Nanobody design against a Marinobacter copper-binding protein

The target is a copper-binding protein from Marinobacter, or possibly one domain of it.

Target sequence: MKIRHVFLTTALGLSLMSGLGFAQGTASSAAEPAKEQSEASIQSTGTVVATDPAKNKVTLDHEPIPELGWPRMKMPFSVAPEVDLESFSKGDKVVFSLSPAEGGHKITRIAKE

The binder is a 115-residue nanobody, starting from this sequence: EVQLVESGGGLVQAGESLRLSCAASGSLSDGAQLGWYRQPPGKQREGVAAIYSDGYKSYAESVKGRFAISKANAKNTVYLQMNSLRPEDTAVYYCKVGQGAEDYWGQGTQVTVSS

In silico complex, binder last:
Amino acid sequence: MKIRHVFLTTALGLSLMSGLGFAQGTASSAAEPAKEQSEASIQSTGTVVATDPAKNKVTLDHEPIPELGWPRMKMPFSVAPEVDLESFSKGDKVVFSLSPAEGGHKITRIAKE
Amino acid sequence: EVQLVESGGGLVQAGESLRLSCAASGSLSDGAQLGWYRQPPGKQREGVAAIYSDGYKSYAESVKGRFAISKANAKNTVYLQMNSLRPEDTAVYYCKVGQGAEDYWGQGTQVTVSS
């Protein structure tokens, strides 16, 4: 009578969860945990006018953002601290994401086009 | 809902000063960011000055040393002191408040600087 290892195997393969459960291992961490790359935030484009990495701020000449009713304008934004603003320069074309924060909308992601 | 009313604009000569005021009706959160923007004739709106909830103040490079932003918490009012005005400072000036998902703009006040 077997317990059908089979059984087990089947079930598992799907550890779909990709099992990544929640542990991170010191061992072979397979891939980085999923980042919160949520698309719940608003995405737009613009051109870098100035950066202030020490204060986590960037000024963009951004295209209109209809979701907020904003026309095209040059606006300073606060930026999440994990973003490396030192890699950006005036004139860079960028795509960025905004999310609400205490002082209004804040850039949570920004990348060169 | 917050409503913003700017005042203090007008026609002045280059080198003179003006002080703009923006009164907010309604509640501002402690974390609100306050700012001044301007839109020159035929150009896009641009940030001029901001004051953040931690008291940090930022300015556009073109106005540093000439303009000063300040806030009177007891009156829910933000000010822009504009000194040494130049013709290129001619614009409609807008007050803005950001807090959470809310962005409020005033209707604007005209500043005209003649040479």

The site includes a strand running from target M73 to S78, with W70 nearby, a patch around K55 and K57, and a loop between P100 and H105. Numbering is sequential along each chain, without an antibody numbering scheme. All structures and binding outcomes here are computed, not measured. Each variant is built on and compared with the baseline, the best design up to that point, and every substitution is in the binder.

1. With A101G, the binder is predicted to bind the target more tightly. In CDR3, the alanine rests against target P100, whereas the glycine makes a backbone hydrogen bond with target A101, and binder G100 loses its own bond to that residue. Glycine's flexibility may let the two backbones meet more comfortably. A101G enters the baseline.

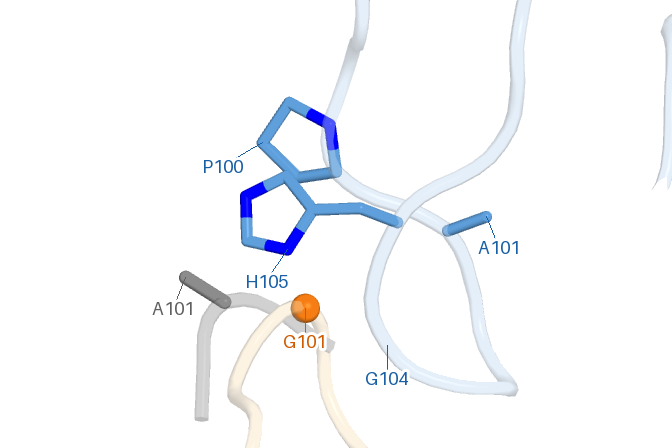
A101G is shown beside target P100, A101, G104 and H105, with the old side chain in gray, the new one in orange and target residues in blue. In every panel, a dashed line is a polar contact in that particular model; the discussion ignores those that don't recur across predictions.

2. D103T sharply worsens predicted affinity. The CDR3 aspartate lies against target W70 and hydrogen-bonds to target H105. Threonine keeps the tryptophan contact but loses the bond, and binder K96 loses contact with target M75. The carboxylate probably reaches the histidine in a way that a short hydroxyl side chain cannot. D103 stays.

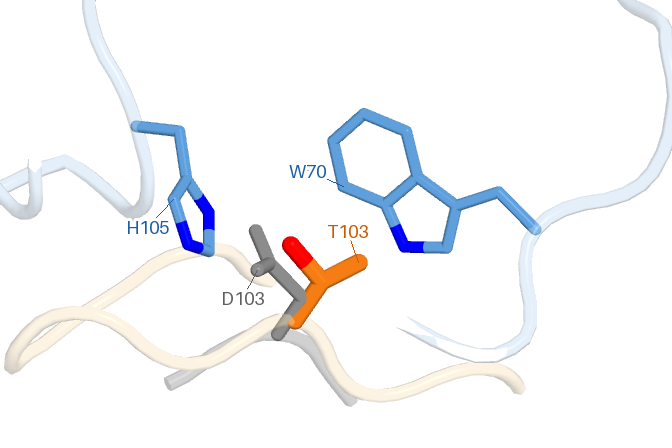
D103T is shown with target W70 and H105, the old binder laid onto the new pose.

3. In this binder, Y52K with G101I greatly reduces predicted binding. The variant cannot be placed reliably on the target. In the baseline, Y52 of CDR2 lies along target K57, so a lysine there could bring like charges together, while isoleucine could crowd the backbone bond at binder position 101. Either may be responsible, and neither is kept.

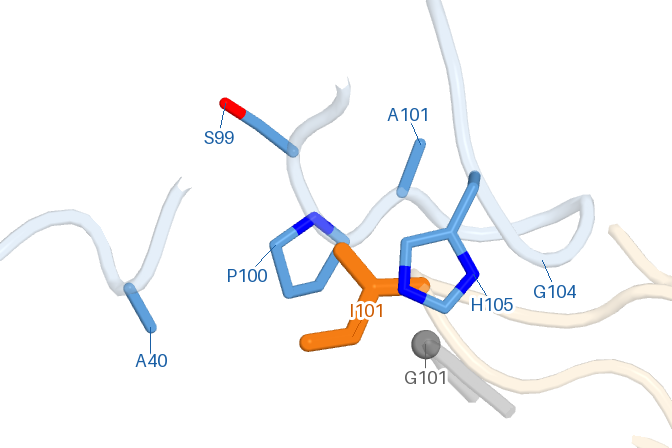
G101I is shown near target P100, A101, G104 and H105, the variant laid onto the earlier design's pose.

4. Y52S with G101H, set against the baseline, leaves a large predicted advantage to the baseline. Again no dependable binding mode emerges. Serine removes the ring that meets target K57, and histidine adds a ring where glycine meets target A101. Their effects cannot be separated, and both are dropped.

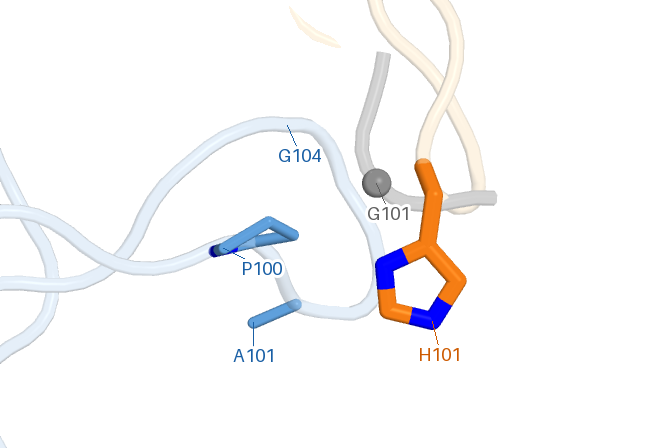
G101H is shown with target P100, A101 and G104.

5. Consider Q33G, which raises predicted affinity relative to the baseline. The CDR1 glutamine presses against target G103, which the glycine only grazes. Elsewhere, binder Y37 gains contact with target M73, and binder Y52 with target P76. Removing the side chain may let these aromatic residues settle closer to the target strand. Q33G joins the baseline.

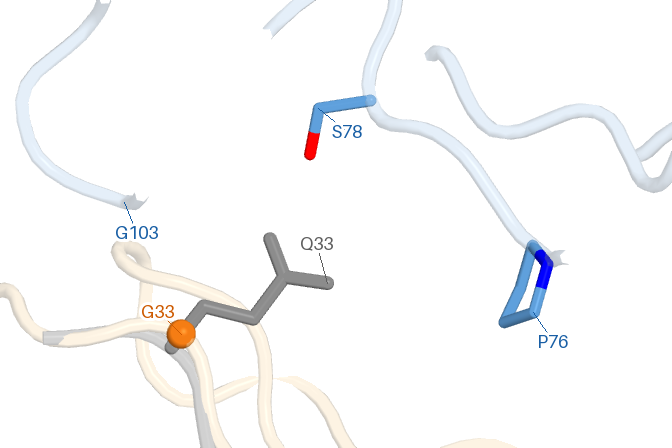
Q33G is shown with target P76, S78 and G103.

6. The short version for Y52V with D103N is that binding is likely much worse. The binder adopts a different pose. Its position 52 leaves target K57 and P76 for R72, M73 and K74. Its position 103 leaves target W70, G104 and H105 to lie against P76 and hydrogen-bond to that residue's backbone. Losing the ring, the charge or both may undo the original fit. The baseline stands.

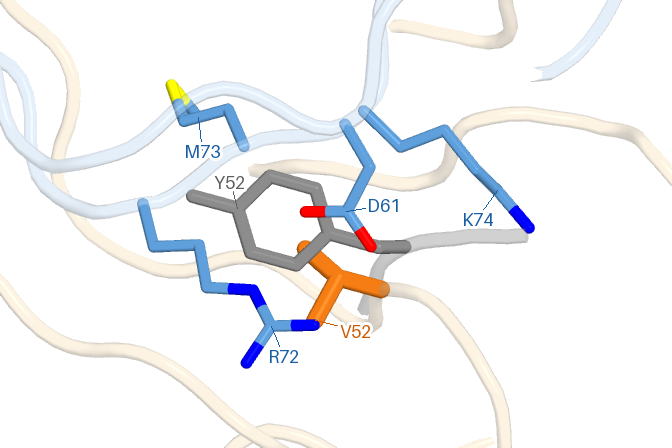
Y52V is shown with target D61, R72, M73 and K74, the old binder laid onto the new pose.

7. With Y52F and G98V, the binder is expected to bind far less tightly. No trustworthy pose is found. Phenylalanine removes only a hydroxyl from the ring that contacts target K57 and P76. Valine adds branched bulk in CDR3, where glycine skims target E102, G103 and G104. Crowding there is plausible, but the pair does not establish it. Neither is retained.

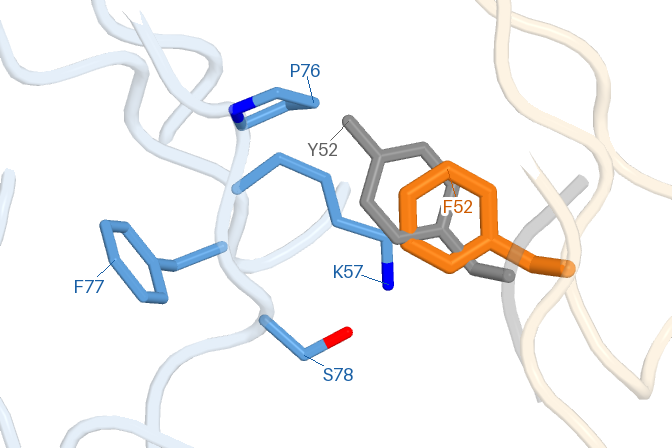
Y52F is shown with target K57, P76, F77 and S78, the variant laid onto the earlier design's pose.

8. G101A markedly worsens computed affinity. The glycine's backbone bonds to target A101, but with alanine restored the complex cannot be modelled with confidence. This agrees in direction with variant 1 and suggests that even a methyl group hinders the backbone fit. The starting design does dock with alanine here, so the cost may depend on context, including Q33G. Glycine stays.

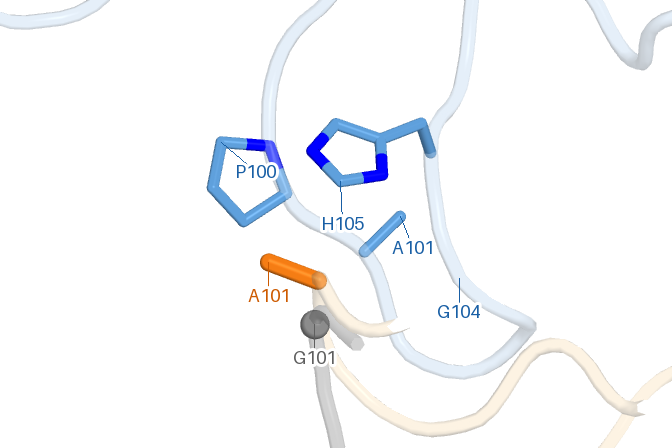
G101A is shown with target P100, A101, G104 and H105, the variant laid onto the earlier design's pose.

9. Together, Y56D and G98H cut predicted binding steeply. The placement becomes uncertain. In the baseline, Y56 of CDR2 hydrogen-bonds to target D52 and lies against target K55 and K57. Aspartate might complement the lysines, but it gives up the ring and could repel target D52. Histidine, meanwhile, may crowd the target loop. The cause is unresolved, and both are discarded.

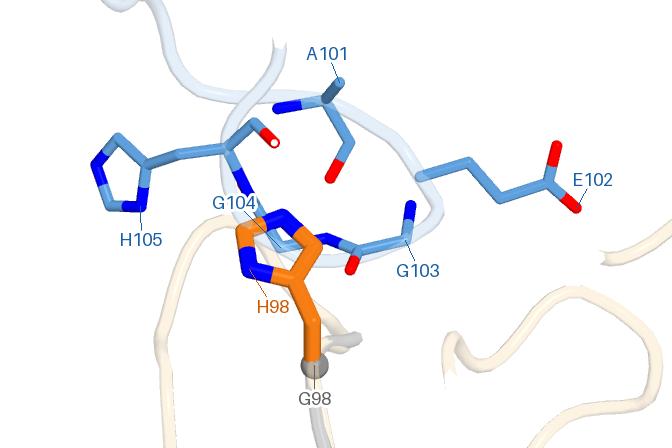
G98H is shown with target residues A101 through H105, the variant laid onto the earlier design's pose.

10. Between Y56T with G101K and the baseline, the prediction strongly favors the baseline. The variant has no well-defined pose. Threonine offers less surface to target K55 and K57, and lysine puts a long side chain at the backbone contact with target A101. Variant 8 suggests that losing the glycine could suffice, so the threonine's effect remains unknown. The baseline is unchanged.

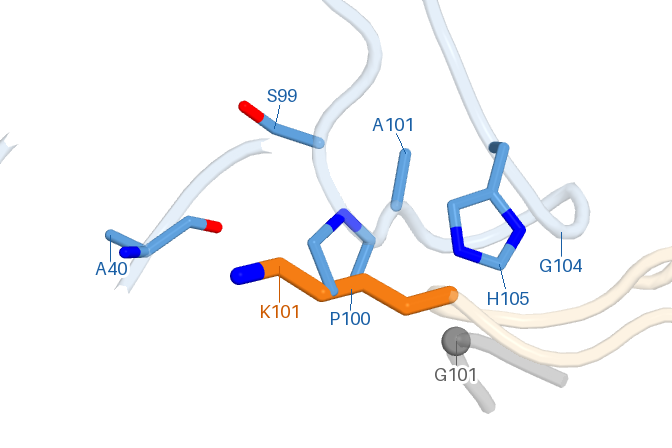
G101K is shown near target P100, A101, G104 and H105, the variant laid onto the earlier design's pose.

11. Consider Q99A, for which modelled affinity is lowered. Both glutamine and alanine at this CDR3 position only brush target E102, G103 and G104, so the contacts do not explain the loss. Q99 is retained.

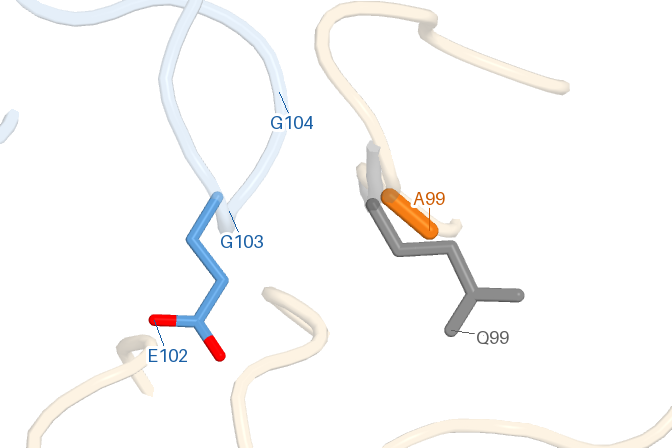
Q99A is shown with target E102, G103 and G104.

12. In short, G31I is predicted to give much worse binding. The CDR1 glycine makes slight contact with target E102 and G103, while the isoleucine variant finds no reliable position. A bulky, nonpolar side chain may fit poorly beside the charged glutamate. G31 stays.

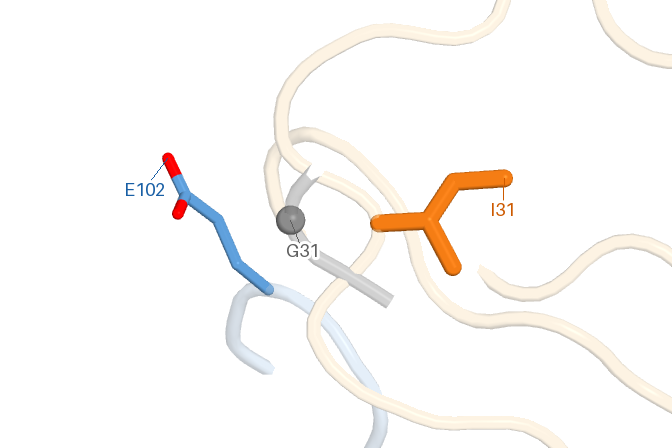
G31I is shown with target E102.

13. With Y52F and Y56F, the binder appears in the model to bind more tightly. Binder F52 keeps the contacts with target K57 and P76 and adds F77. Binder F56 still lies against target K55 and K57 but loses the hydrogen bond to target D52. Rings covering proline, phenylalanine and the hydrocarbon stems of lysines seem to matter more than the hydroxyls, though neither substitution can take the credit alone. The result also casts suspicion on G98V in variant 7. Both phenylalanines enter the baseline.

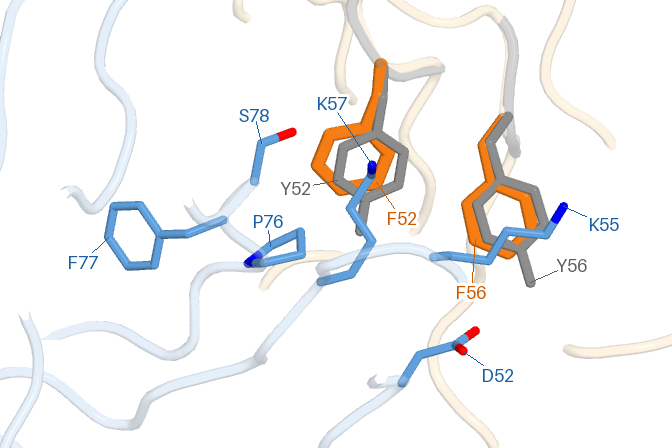
Y52F and Y56F are shown with target D52, K55, K57, P76, F77 and S78.

14. F52S severely worsens predicted affinity. The phenylalanine spans target K57, P76 and F77, and with serine no convincing complex is obtained. Made alone, this substitution supports the inference that the patch needs a broad hydrophobic side chain. F52 stays.

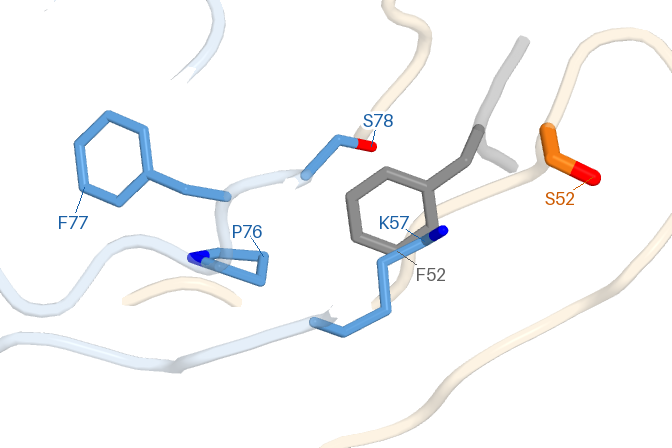
F52S is shown with target K57, P76, F77 and S78, the variant laid onto the earlier design's pose.

15. In this binder, Q99N does not appreciably alter predicted binding. Asparagine, like glutamine, only skirts target E102, G103 and G104. Given the loss with alanine, an amide may be useful here, though the contacts do not show why. The baseline keeps Q99.

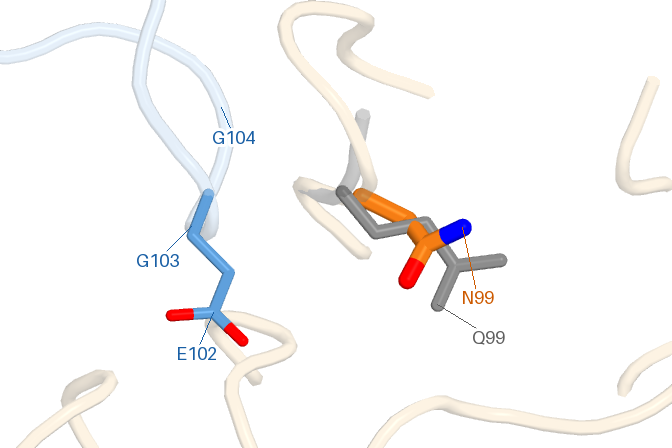
Q99N is shown with target E102, G103 and G104.

16. G31T against the baseline is roughly a tie in computed binding. Threonine rests against target E102, where glycine makes only glancing contact with E102 and G103. Being smaller and more polar than isoleucine may explain why it is tolerated, although the two are tested on different baselines. It is not carried forward.

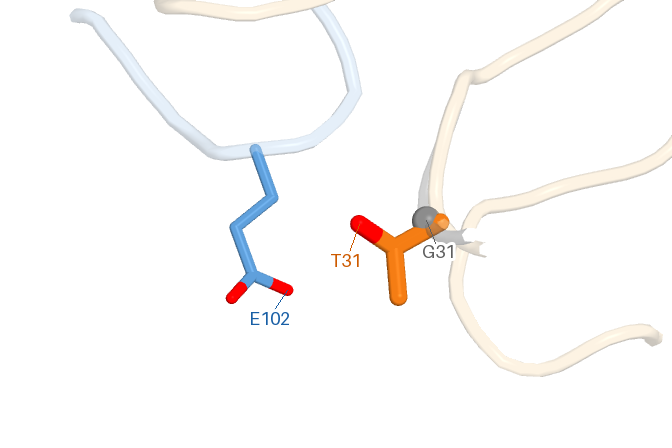
G31T is shown with target E102.

17. Consider G31K with G33Y, which lowers predicted affinity greatly. The two glycines sit lightly against the target loop around G103, and replacing them leaves the pose uncertain. Lysine could in principle pair with target E102, but both substitutions add bulk, and tyrosine fills the space cleared in variant 5. Neither is isolated, and neither is kept.

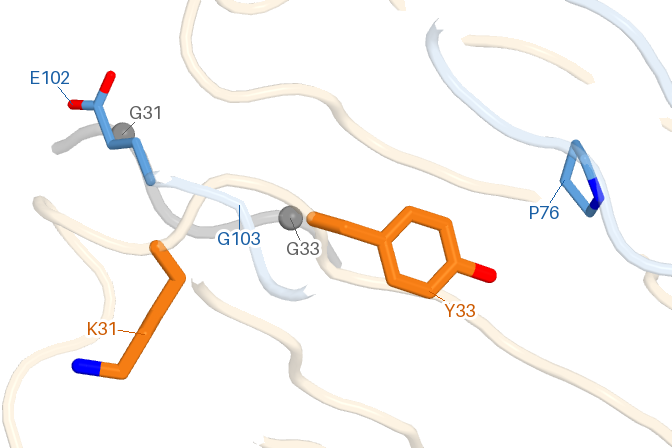
G33Y and G31K are shown with target P76, E102 and G103, the variant laid onto the earlier design's pose.

The best design overall is variant 13, which carries Q33G, Y52F, Y56F and A101G. Its interface is modelled with confidence, and it is predicted to bind far better than the starting design.

Final sequence: EVQLVESGGGLVQAGESLRLSCAASGSLSDGAGLGWYRQPPGKQREGVAAIFSDGFKSYAESVKGRFAISKANAKNTVYLQMNSLRPEDTAVYYCKVGQGGEDYWGQGTQVTVSS

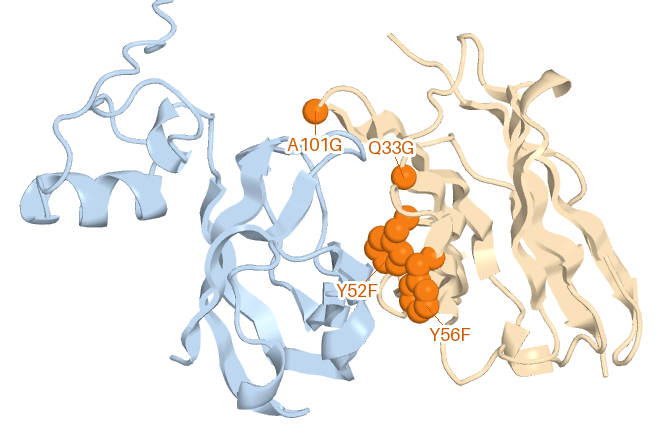
The final complex is shown with the target in pale blue, the binder in pale orange and side chains that differ from the start as orange spheres.

For this target, the predictions favor aromatic contact at the strands and little bulk beside the loop. In CDR2, they favor F52 over target K57, P76 and F77, together with F56 against target K55 and K57. Binder D54 forms a salt bridge with target K57, and binder S53 bonds to the backbone of target G103, though neither is varied.

The framework contacts are also untested. Binder Y37 and W105 cover target M73 and M75, binder R45 and G47 make backbone bonds with target K74, and binder Q44 bonds to target D61.

In CDR3, the predictions favor glycine at 101, where it and G100 bond to the backbone of target A101 and E102, respectively. They favor aspartate at binder 103 to meet target W70 and H105, and an amide at binder 99. In CDR1, they favor glycine at 33 and accept glycine or threonine at 31. They argue against losing the ring at binder 52, replacing binder D103, or adding any side chain at binder 101 or a bulky one at 31. Bulk at binder 33 or 98 is also suspect, although the large additions there come only in paired substitutions.